Scientist: The target is an ATPase from Actinomycetes, with this sequence: MKRYVLTGTPGSGKTAILRRLECDGHTVIEEAATDVIALRQAQGEPEPWTNPSFTEAITALQRRRQERAAALPGDVQFYDRSPVCTYALAVYLDHPVPDALSRELERIQAQRIYEEQVFFIQNLGSVTPTAARRITFEESLRFERIHREAYASFGYECVPITPGALPDRTAAIRKHLETN

The starting design is a 65-residue minibinder: MFKFDFDNDKKDYKEFAKWLKKEIKFSSSYDEKYQLFLLYKTWVELGGDSEDKDEILKIVKNYLK

Folding the sequences together gives this model.
């Protein structure tokens, strides 16, 4: 089983790439952070990212989904982000890294859960603000730096997926799988 | 009460949507029903009791507010 992580900045088109891969018959494991946010908001916590337990909850969901996906058929799985992204998020938010996240990072390295090559979905243009934009372009660059540094520090290699049409970006991912 | 096996989201969504339609008597879009399904799934994945109908309805009603 090969487990490939896709990551990138918000607005990079990562979700569209993952949906295309899923439509083409690949197994895709959904991003955990968005679902934790939605659940906690529905439970009456409007800003879950302000709570120190936030990254612990994301970690728990990521592990649960990865362990459940181990029973699925096929040779390749695509993951929408990883525990390394959750570490980067903790650093970005200036939250302490919970013990559960540290243990998960150790587990995924020791067991080689995820492939060393991580697809980094680039968004190299200006960020076009939409209504209720919550972060500035400068904050997104800081988050991107923290993200790349986190993956490197845990021994992963970010493979850039450059801007382009959705079919070309998806084909670039598939071509990388064929040559490795 | 339905029990999700988490290996077939299409099937699980259909069963959840049927139950929701019985319990919540108002029109909702496909997108709203799917988001409610994702909330339920996430809650169960984080240790929620999938048979606790009162807690699920509480989450659903709070989301729809």
């Amino acid at each position: 089983m090969k487990r490939y992580v896709l990551t990138g900045t918000p607005g990079s088109g990562k979700t569209a790439i993952l949906r295309r891969l899923e439509c083409d018959g690949h197994t895709v494991i959904e991003e955990a952070a968005t679902d934790v946010i939605a659940l906690r908001q529905a439970q009456g916590e409007p800003e879950p990212w302000t709570n120190p337990s936030f990254t612990e909850a994301i970690t728990a969901l990521q592990r649960r989904r990865q362990e459940r996906a181990a029973a699925l058929p096929g040779d390749v799985q695509f993951y929408d982000r990883s525990p390394v992204c959750t570490y980067a998020l903790a650093v970005y938010l200036d939250h302490p890294v919970p013990d559960a996240l540290s243990r998960e990072l150790e587990r995924i390295q020791a067991q080689r859960i995820y492939e060393e090559q991580v697809f980094f979905i680039q968004n190299l243009g200006s960020v076009t603000p939409t209504a209720a934009r919550r972060i500035t372009f400068e904050e997104s660059l800081r988050f991107e730096r923290i993200h790349r540094e986190a993956y490197a520090s845990f021994g992963y290699e970010c493979v850039p997926i450059t801007p382009g049409a959705l079919p070309d970006r998806t084909a670039a991912i598939r071509k990388h799988l064929e040559t490795n | 009460m339905f029990k999700f096996d988490f290996d077939n989201d299409k099937k699980d969504y259909k069963e959840f949507a049927k139950w929701l339609k019985k319990e919540i008597k108002f029109s909702s879009s496909y997108d709203e029903k799917y988001q409610l399904f994702l909330l339920y799934k996430t809650w169960v994945e984080l240790g929620g009791d999938s048979e606790d109908k009162d807690e699920i309805l509480k989450i659903v009603k709070n989301y729809l507010k």

Where do they meet?

Colleague: Mostly along two helical stretches of the target. The binder's second helix lays Leu39, Thr42 and Trp43 against the target's own Leu39 and its surroundings, and Leu46 against target Ala60 and Leu61. Binder Glu45 rests against target Leu61 and Arg65, forming a salt bridge with the latter. Binder Asp5 and Phe6, in a loop, reach target Arg68. From the third helix, binder Ile59 touches target Leu39, and binder Asn62 hydrogen-bonds to the backbone of target Ala42. All structures and binding outcomes here are computed, not measured, and may be mistaken.

Scientist: What happens with glutamine in place of the binder's Phe6, asparagine in place of Leu39, tyrosine in place of Leu46 and threonine in place of Ile59?

Colleague: That variant ranks far worse than the start and cannot be placed reliably on the target. All four original side chains make nonpolar contacts, so adding polarity probably disrupts them, though no single mutation can be blamed.

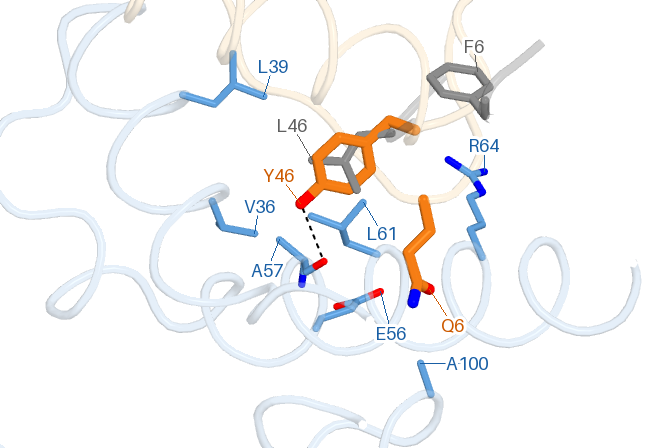
Tyrosine in place of Leu46 and glutamine in place of Phe6, with old side chains gray, new ones orange and target residues, including Leu39, Leu61 and Arg64, blue. Here and below, any dashes link polar atoms that lie close in one sampled model; some don't hold up in repeat predictions, and the text doesn't count them.

Scientist: And tryptophan in place of Glu45 alone?

Colleague: Predicted affinity is far lower, with no dependable binding arrangement. Tryptophan cannot keep the salt bridge to target Arg65, which suggests that the negative charge matters.

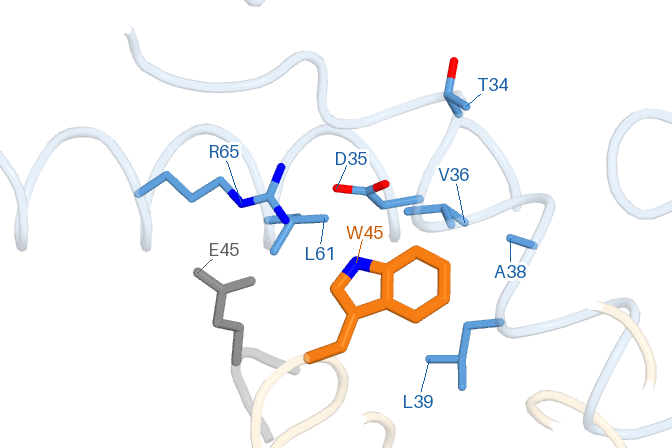
Tryptophan in place of Glu45, overlaid on the earlier pose, with target Asp35, Leu61 and Arg65.

Scientist: What about glutamate in place of Asp5 and lysine in place of Glu45?

Colleague: The pair ranks far worse than the start, and its placement is uncertain. Binder Asp5 has a backbone hydrogen bond with target Arg68, and glutamate preserves its charge. Lysine is the likelier problem, since it would face target Arg65 with a like charge.

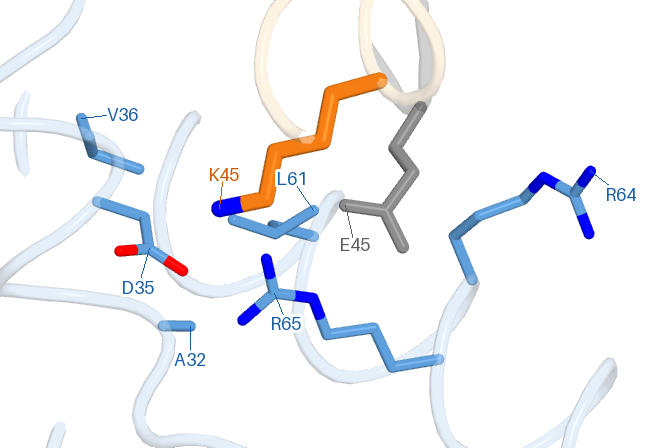
Lysine in place of Glu45, overlaid on the earlier pose, with target Leu61, Arg64 and Arg65.

Scientist: How does isoleucine in place of the binder's Leu39 fare?

Colleague: It ranks better and becomes the current lead. Both side chains touch target Ala38, Leu39 and Ala42, while binder Ile59 loses its contact with target Leu39. The contacts don't explain the gain; perhaps branching nearer the backbone fits this nonpolar patch more closely.

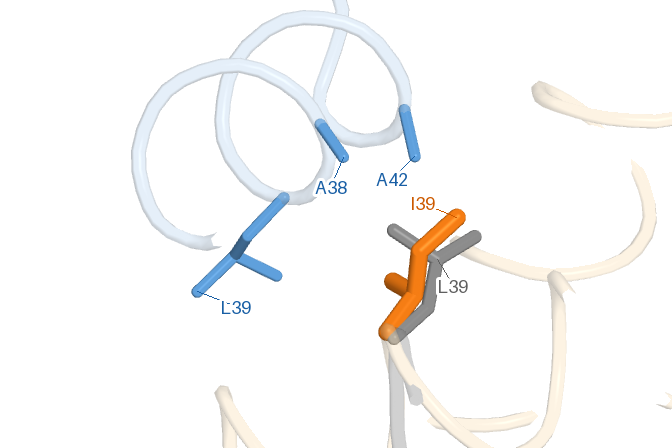
Isoleucine in place of binder Leu39, with target Ala38, Leu39 and Ala42.

Scientist: Suppose we add threonine in place of Phe6, serine in place of Asp7, valine in place of Trp43 and isoleucine in place of Leu46.

Colleague: The modelled interface deteriorates sharply, leaving no trustworthy placement. In the current lead, the two loop residues lie by target Arg68, and the helical pair covers target Leu39, Ala60 and Leu61. Smaller or differently branched side chains may cover that surface poorly.

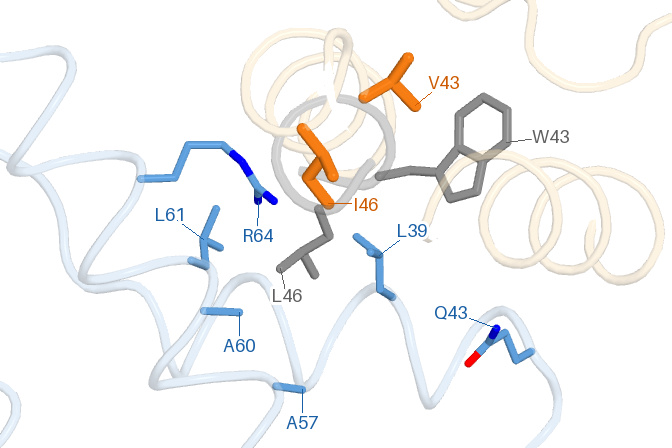
Isoleucine in place of Leu46 and valine in place of Trp43, with target Leu39, Ala60 and Leu61.

Scientist: What of glutamate in place of Asp5, leucine in place of Phe6, phenylalanine in place of Ile39 and glycine in place of Glu45?

Colleague: This ranks far worse than the current lead, and its contacts cannot be predicted reliably. Glycine removes the salt bridge to target Arg65 and may loosen the helix. The ring at binder position 39 and the loop changes beside target Arg68 could also contribute.

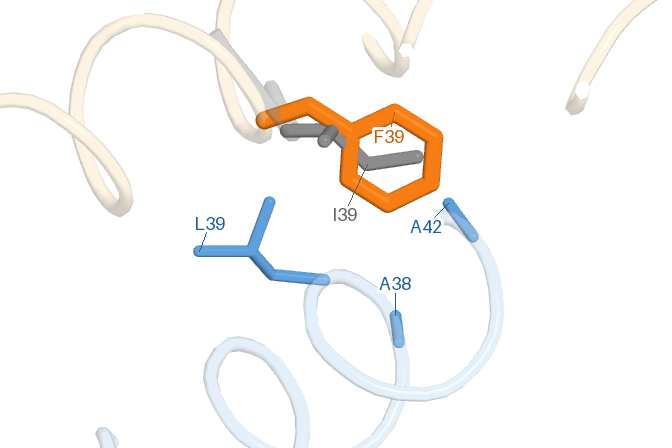
Phenylalanine in place of Ile39, with target Ala38, Leu39 and Ala42.

Scientist: And leucine in place of Ile39, tryptophan in place of Thr42, serine in place of Leu46 and lysine in place of Ile59?

Colleague: Predicted affinity is much lower, again without a settled placement. Tryptophan may crowd target Asp35 and Leu39, where threonine fits, and serine offers target Ala60 and Leu61 little nonpolar surface. The variant also undoes the earlier gain and puts a charge where isoleucine meets target Gln43.

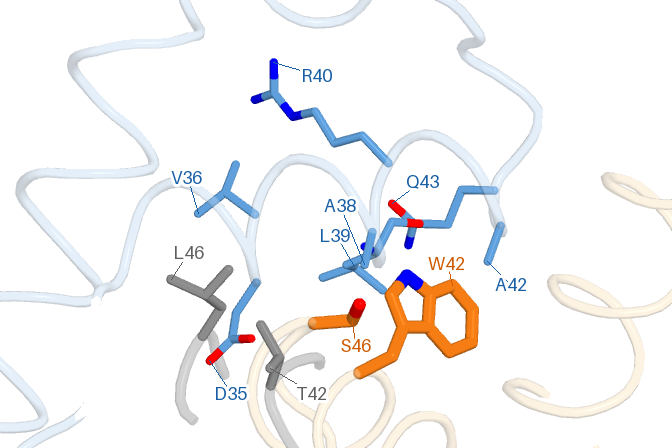
Tryptophan in place of Thr42 and serine in place of Leu46, overlaid on the earlier pose, with target Asp35, Leu39 and Gln43.

Scientist: What about glutamate in place of Phe6 and asparagine in place of Asp12?

Colleague: Predicted affinity is higher, so both join Ile39 in the current lead. Where phenylalanine leans against target Arg68, glutamate forms salt bridges with target Arg64 and Arg68. Binder position 12, in the first helix, has no persistent contact either way. An acid plausibly suits those arginines, but neither mutation is tested alone.

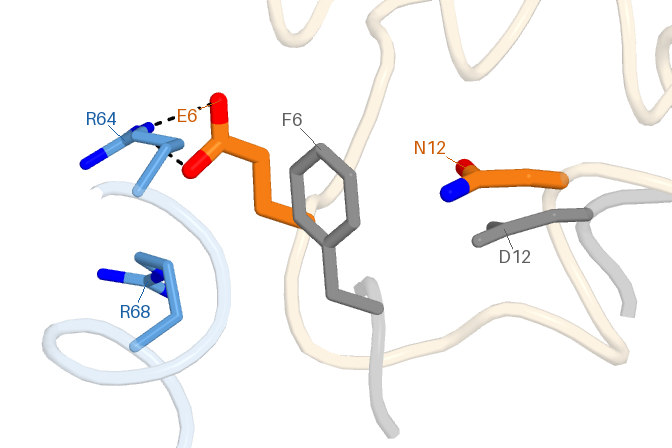
Glutamate in place of Phe6 and asparagine in place of Asp12, with target Arg64 and Arg68.

Scientist: Then proline in place of Glu6 and proline in place of Ser50?

Colleague: The ranking is essentially unchanged, and the current lead stays. Binder Pro6 trades the salt bridges for simple contact with target Arg68, while binder Glu45 gains a backbone hydrogen bond with target Arg64. Binder loop position 50 stays out of the interface. So salt bridges from position 6 appear dispensable here.

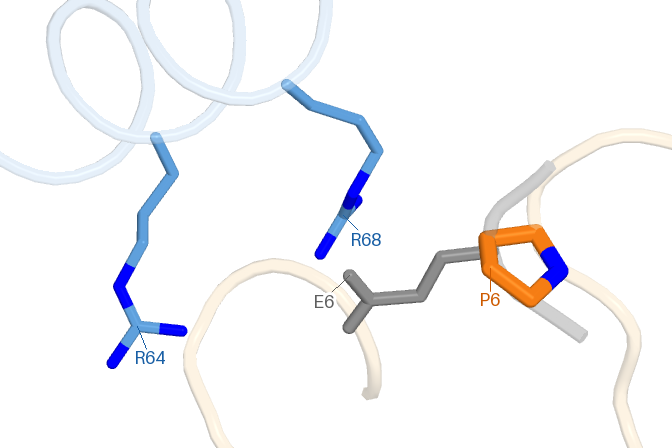
Proline in place of Glu6, with target Arg64 and Arg68.

Scientist: What does isoleucine in place of Glu45 do?

Colleague: It ranks far worse, with no reliable fit to the target. Isoleucine might suit target Leu61, but it cannot pair with target Arg65, again pointing to a need for the acid.

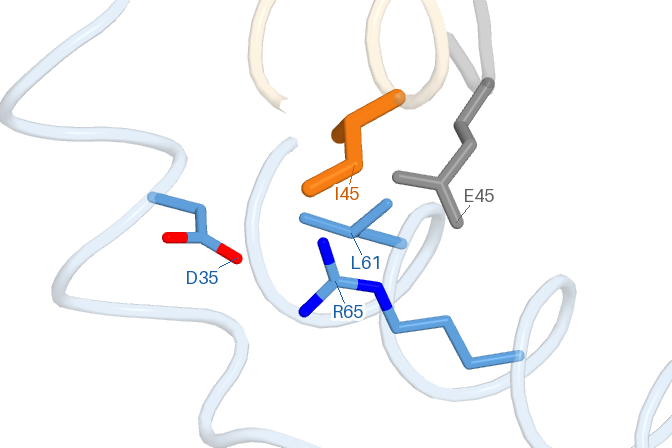
Isoleucine in place of Glu45, overlaid on the earlier pose, with target Asp35, Leu61 and Arg65.

Scientist: And tryptophan in place of Ile39 with serine in place of Asn62?

Colleague: The modelled interface deteriorates greatly. Tryptophan keeps isoleucine's partners and adds a hydrogen bond to the backbone of target Ala38. Serine keeps the hydrogen bond to target Ala42 but loses the packing there, and binder Glu45 no longer lies snugly against target Arg65. The large ring may shift the helix.

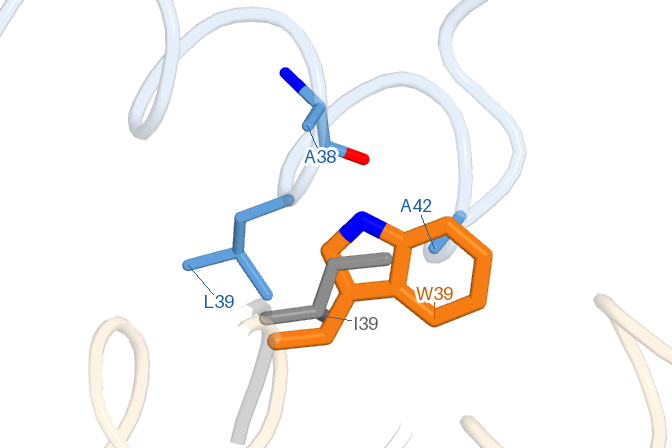
Tryptophan in place of Ile39, with target Ala38, Leu39 and Ala42.

Scientist: How about tryptophan in place of both Glu45 and Asn62?

Colleague: Predicted affinity is far lower. Binder Trp45 spreads over target Leu61, Arg64, Arg65 and Arg68, and binder Trp62 touches target Ala42 and Gly44. The salt bridge to target Arg65 and the hydrogen bond to target Ala42 are gone, however, and broader contact apparently cannot compensate.

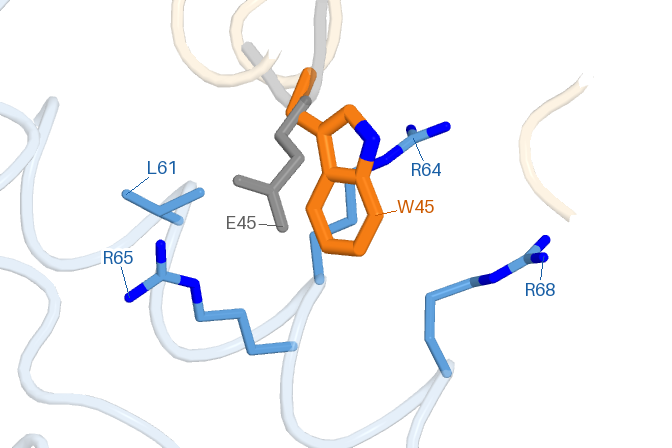
Tryptophan in place of Glu45, with target Leu61, Arg64, Arg65 and Arg68.

Scientist: What follows from alanine in place of Glu6, serine in place of Asp7, methionine in place of Ile39 and phenylalanine in place of Tyr63?

Colleague: That variant ranks far worse. The loop loses its salt bridges, including one that binder Asp7 now makes with target Arg68. Methionine misses target Ala38, binder Leu46 leaves target Ala60, and binder Asn62 loses packing against target Ala42. Either ring at binder position 63 only grazes that alanine. Several losses probably add up.

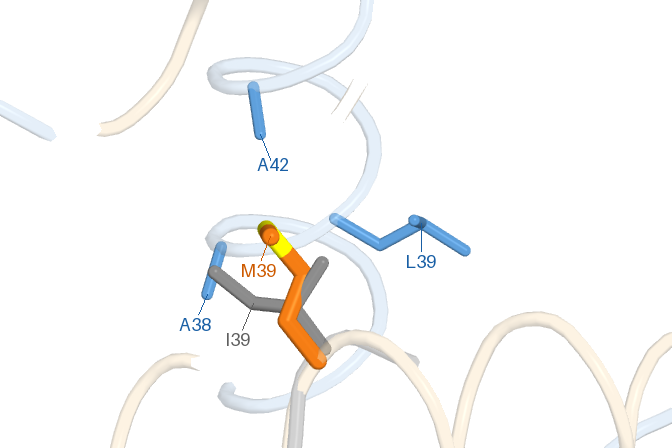
Methionine in place of Ile39, with target Ala38, Leu39 and Ala42.

Scientist: And phenylalanine in place of Tyr13, arginine in place of Lys41, phenylalanine in place of Trp43 and leucine in place of Ile59?

Colleague: The modelled interface improves, and all four enter the current lead. Unlike lysine, Arg41 in the binder's second helix forms salt bridges with target Glu30 and Asp35. Binder Leu59 settles against target Leu39, Ala42 and Gln43, which isoleucine only brushes. Binder Phe43 keeps the contact with target Leu39, and position 13, in the first helix, has no lasting contact.

Binder Glu45 exchanges packing against target Arg65 for a backbone hydrogen bond with target Arg64, keeping its salt bridge. Like charges also approach: binder Arg41 and target Arg65, and binder Asp9 and target Glu30. The new pairing and packing probably outweigh these, though the credit cannot be divided.

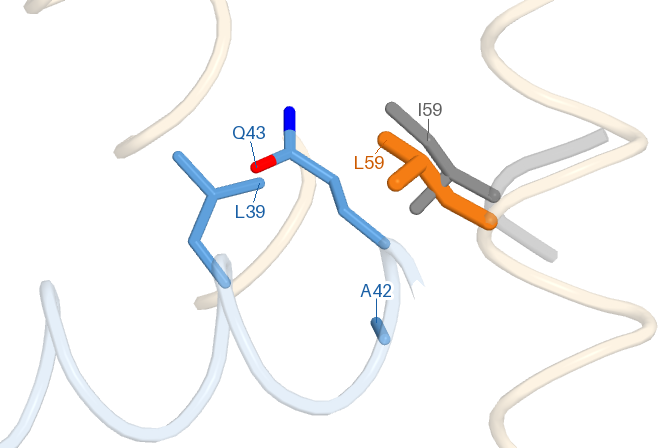
Leucine in place of Ile59, with target Leu39, Ala42 and Gln43.

Scientist: What about asparagine in place of Asp7 and isoleucine in place of Leu38?

Colleague: Predicted affinity is much lower than the current lead's. Ile38, in the binder's second helix, gains contact with target Asp35, binder Glu45 regains packing against target Arg65, and binder Asp9 no longer lies near target Glu30. But binder position 7 loses its faint touch on target Arg68, and binder Glu6 loses both packing and its salt bridge there. The loop's disengagement may be the cost.

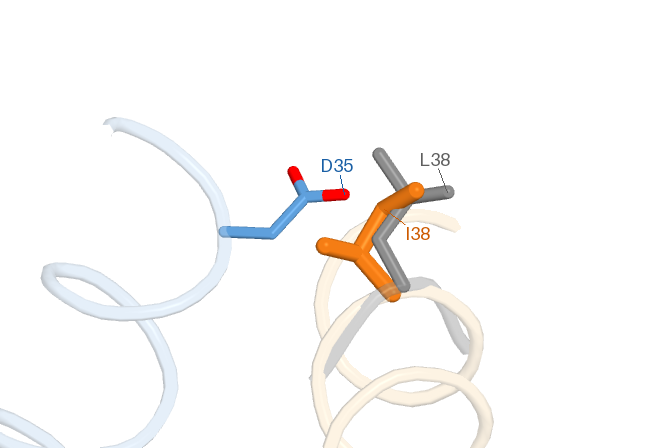
Isoleucine in place of Leu38, with target Asp35.

Scientist: And leucine in place of Ser28 with serine in place of Glu51?

Colleague: It ranks about the same, so neither is kept. Both positions lie in binder loops without sustained target contact before or after, which probably explains the indifference.

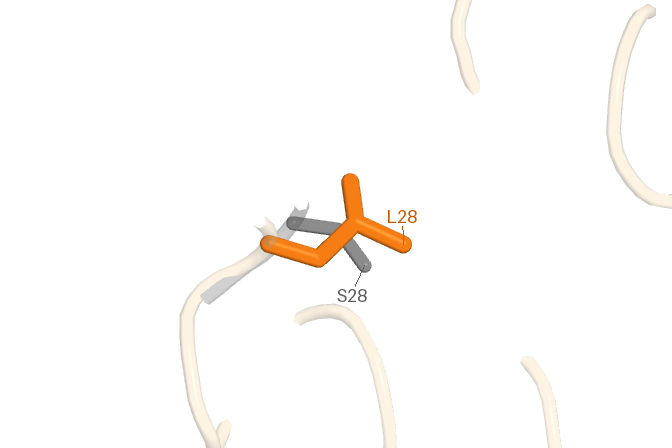
Leucine in place of Ser28, with no target residue close enough to draw.

Scientist: Which design is best overall?

Colleague: The current lead, carrying Glu6, Asn12, Phe13, Ile39, Arg41, Phe43 and Leu59. It ranks far better than the start, and its interface is predicted with confidence. Its sequence is: MFKFDEDNDKKNFKEFAKWLKKEIKFSSSYDEKYQLFLIYRTFVELGGDSEDKDEILKLVKNYLK

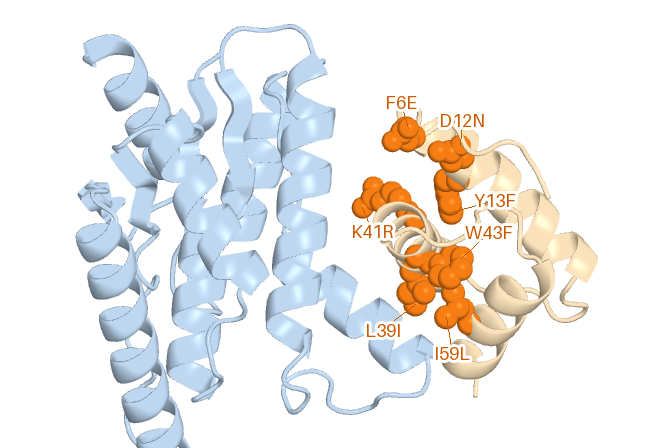
The final complex, with the target pale blue, the binder pale orange and side chains that differ from the start as orange spheres.

Scientist: So what does this target want from a binder?

Colleague: The predictions favor a closely fitted, largely nonpolar centre: binder Ile39, Thr42, Phe43 and Leu59 around target Leu39, and binder Leu46 against target Ala60 and Leu61. Around it they favor polar partners: binder Glu45 for target Arg65, binder Arg41 for target Glu30 and Asp35, and binder Asn62 for the backbone of target Ala42. The binder's loop does best in touch with target Arg68, through glutamate or proline at position 6.

Single mutations support only Glu45 and Ile39, so the rest is inferred from combinations. The predictions argue against replacing Glu45, putting aromatic bulk at binder positions 39 or 42, making the nonpolar contacts polar, or drawing the loop away from target Arg68.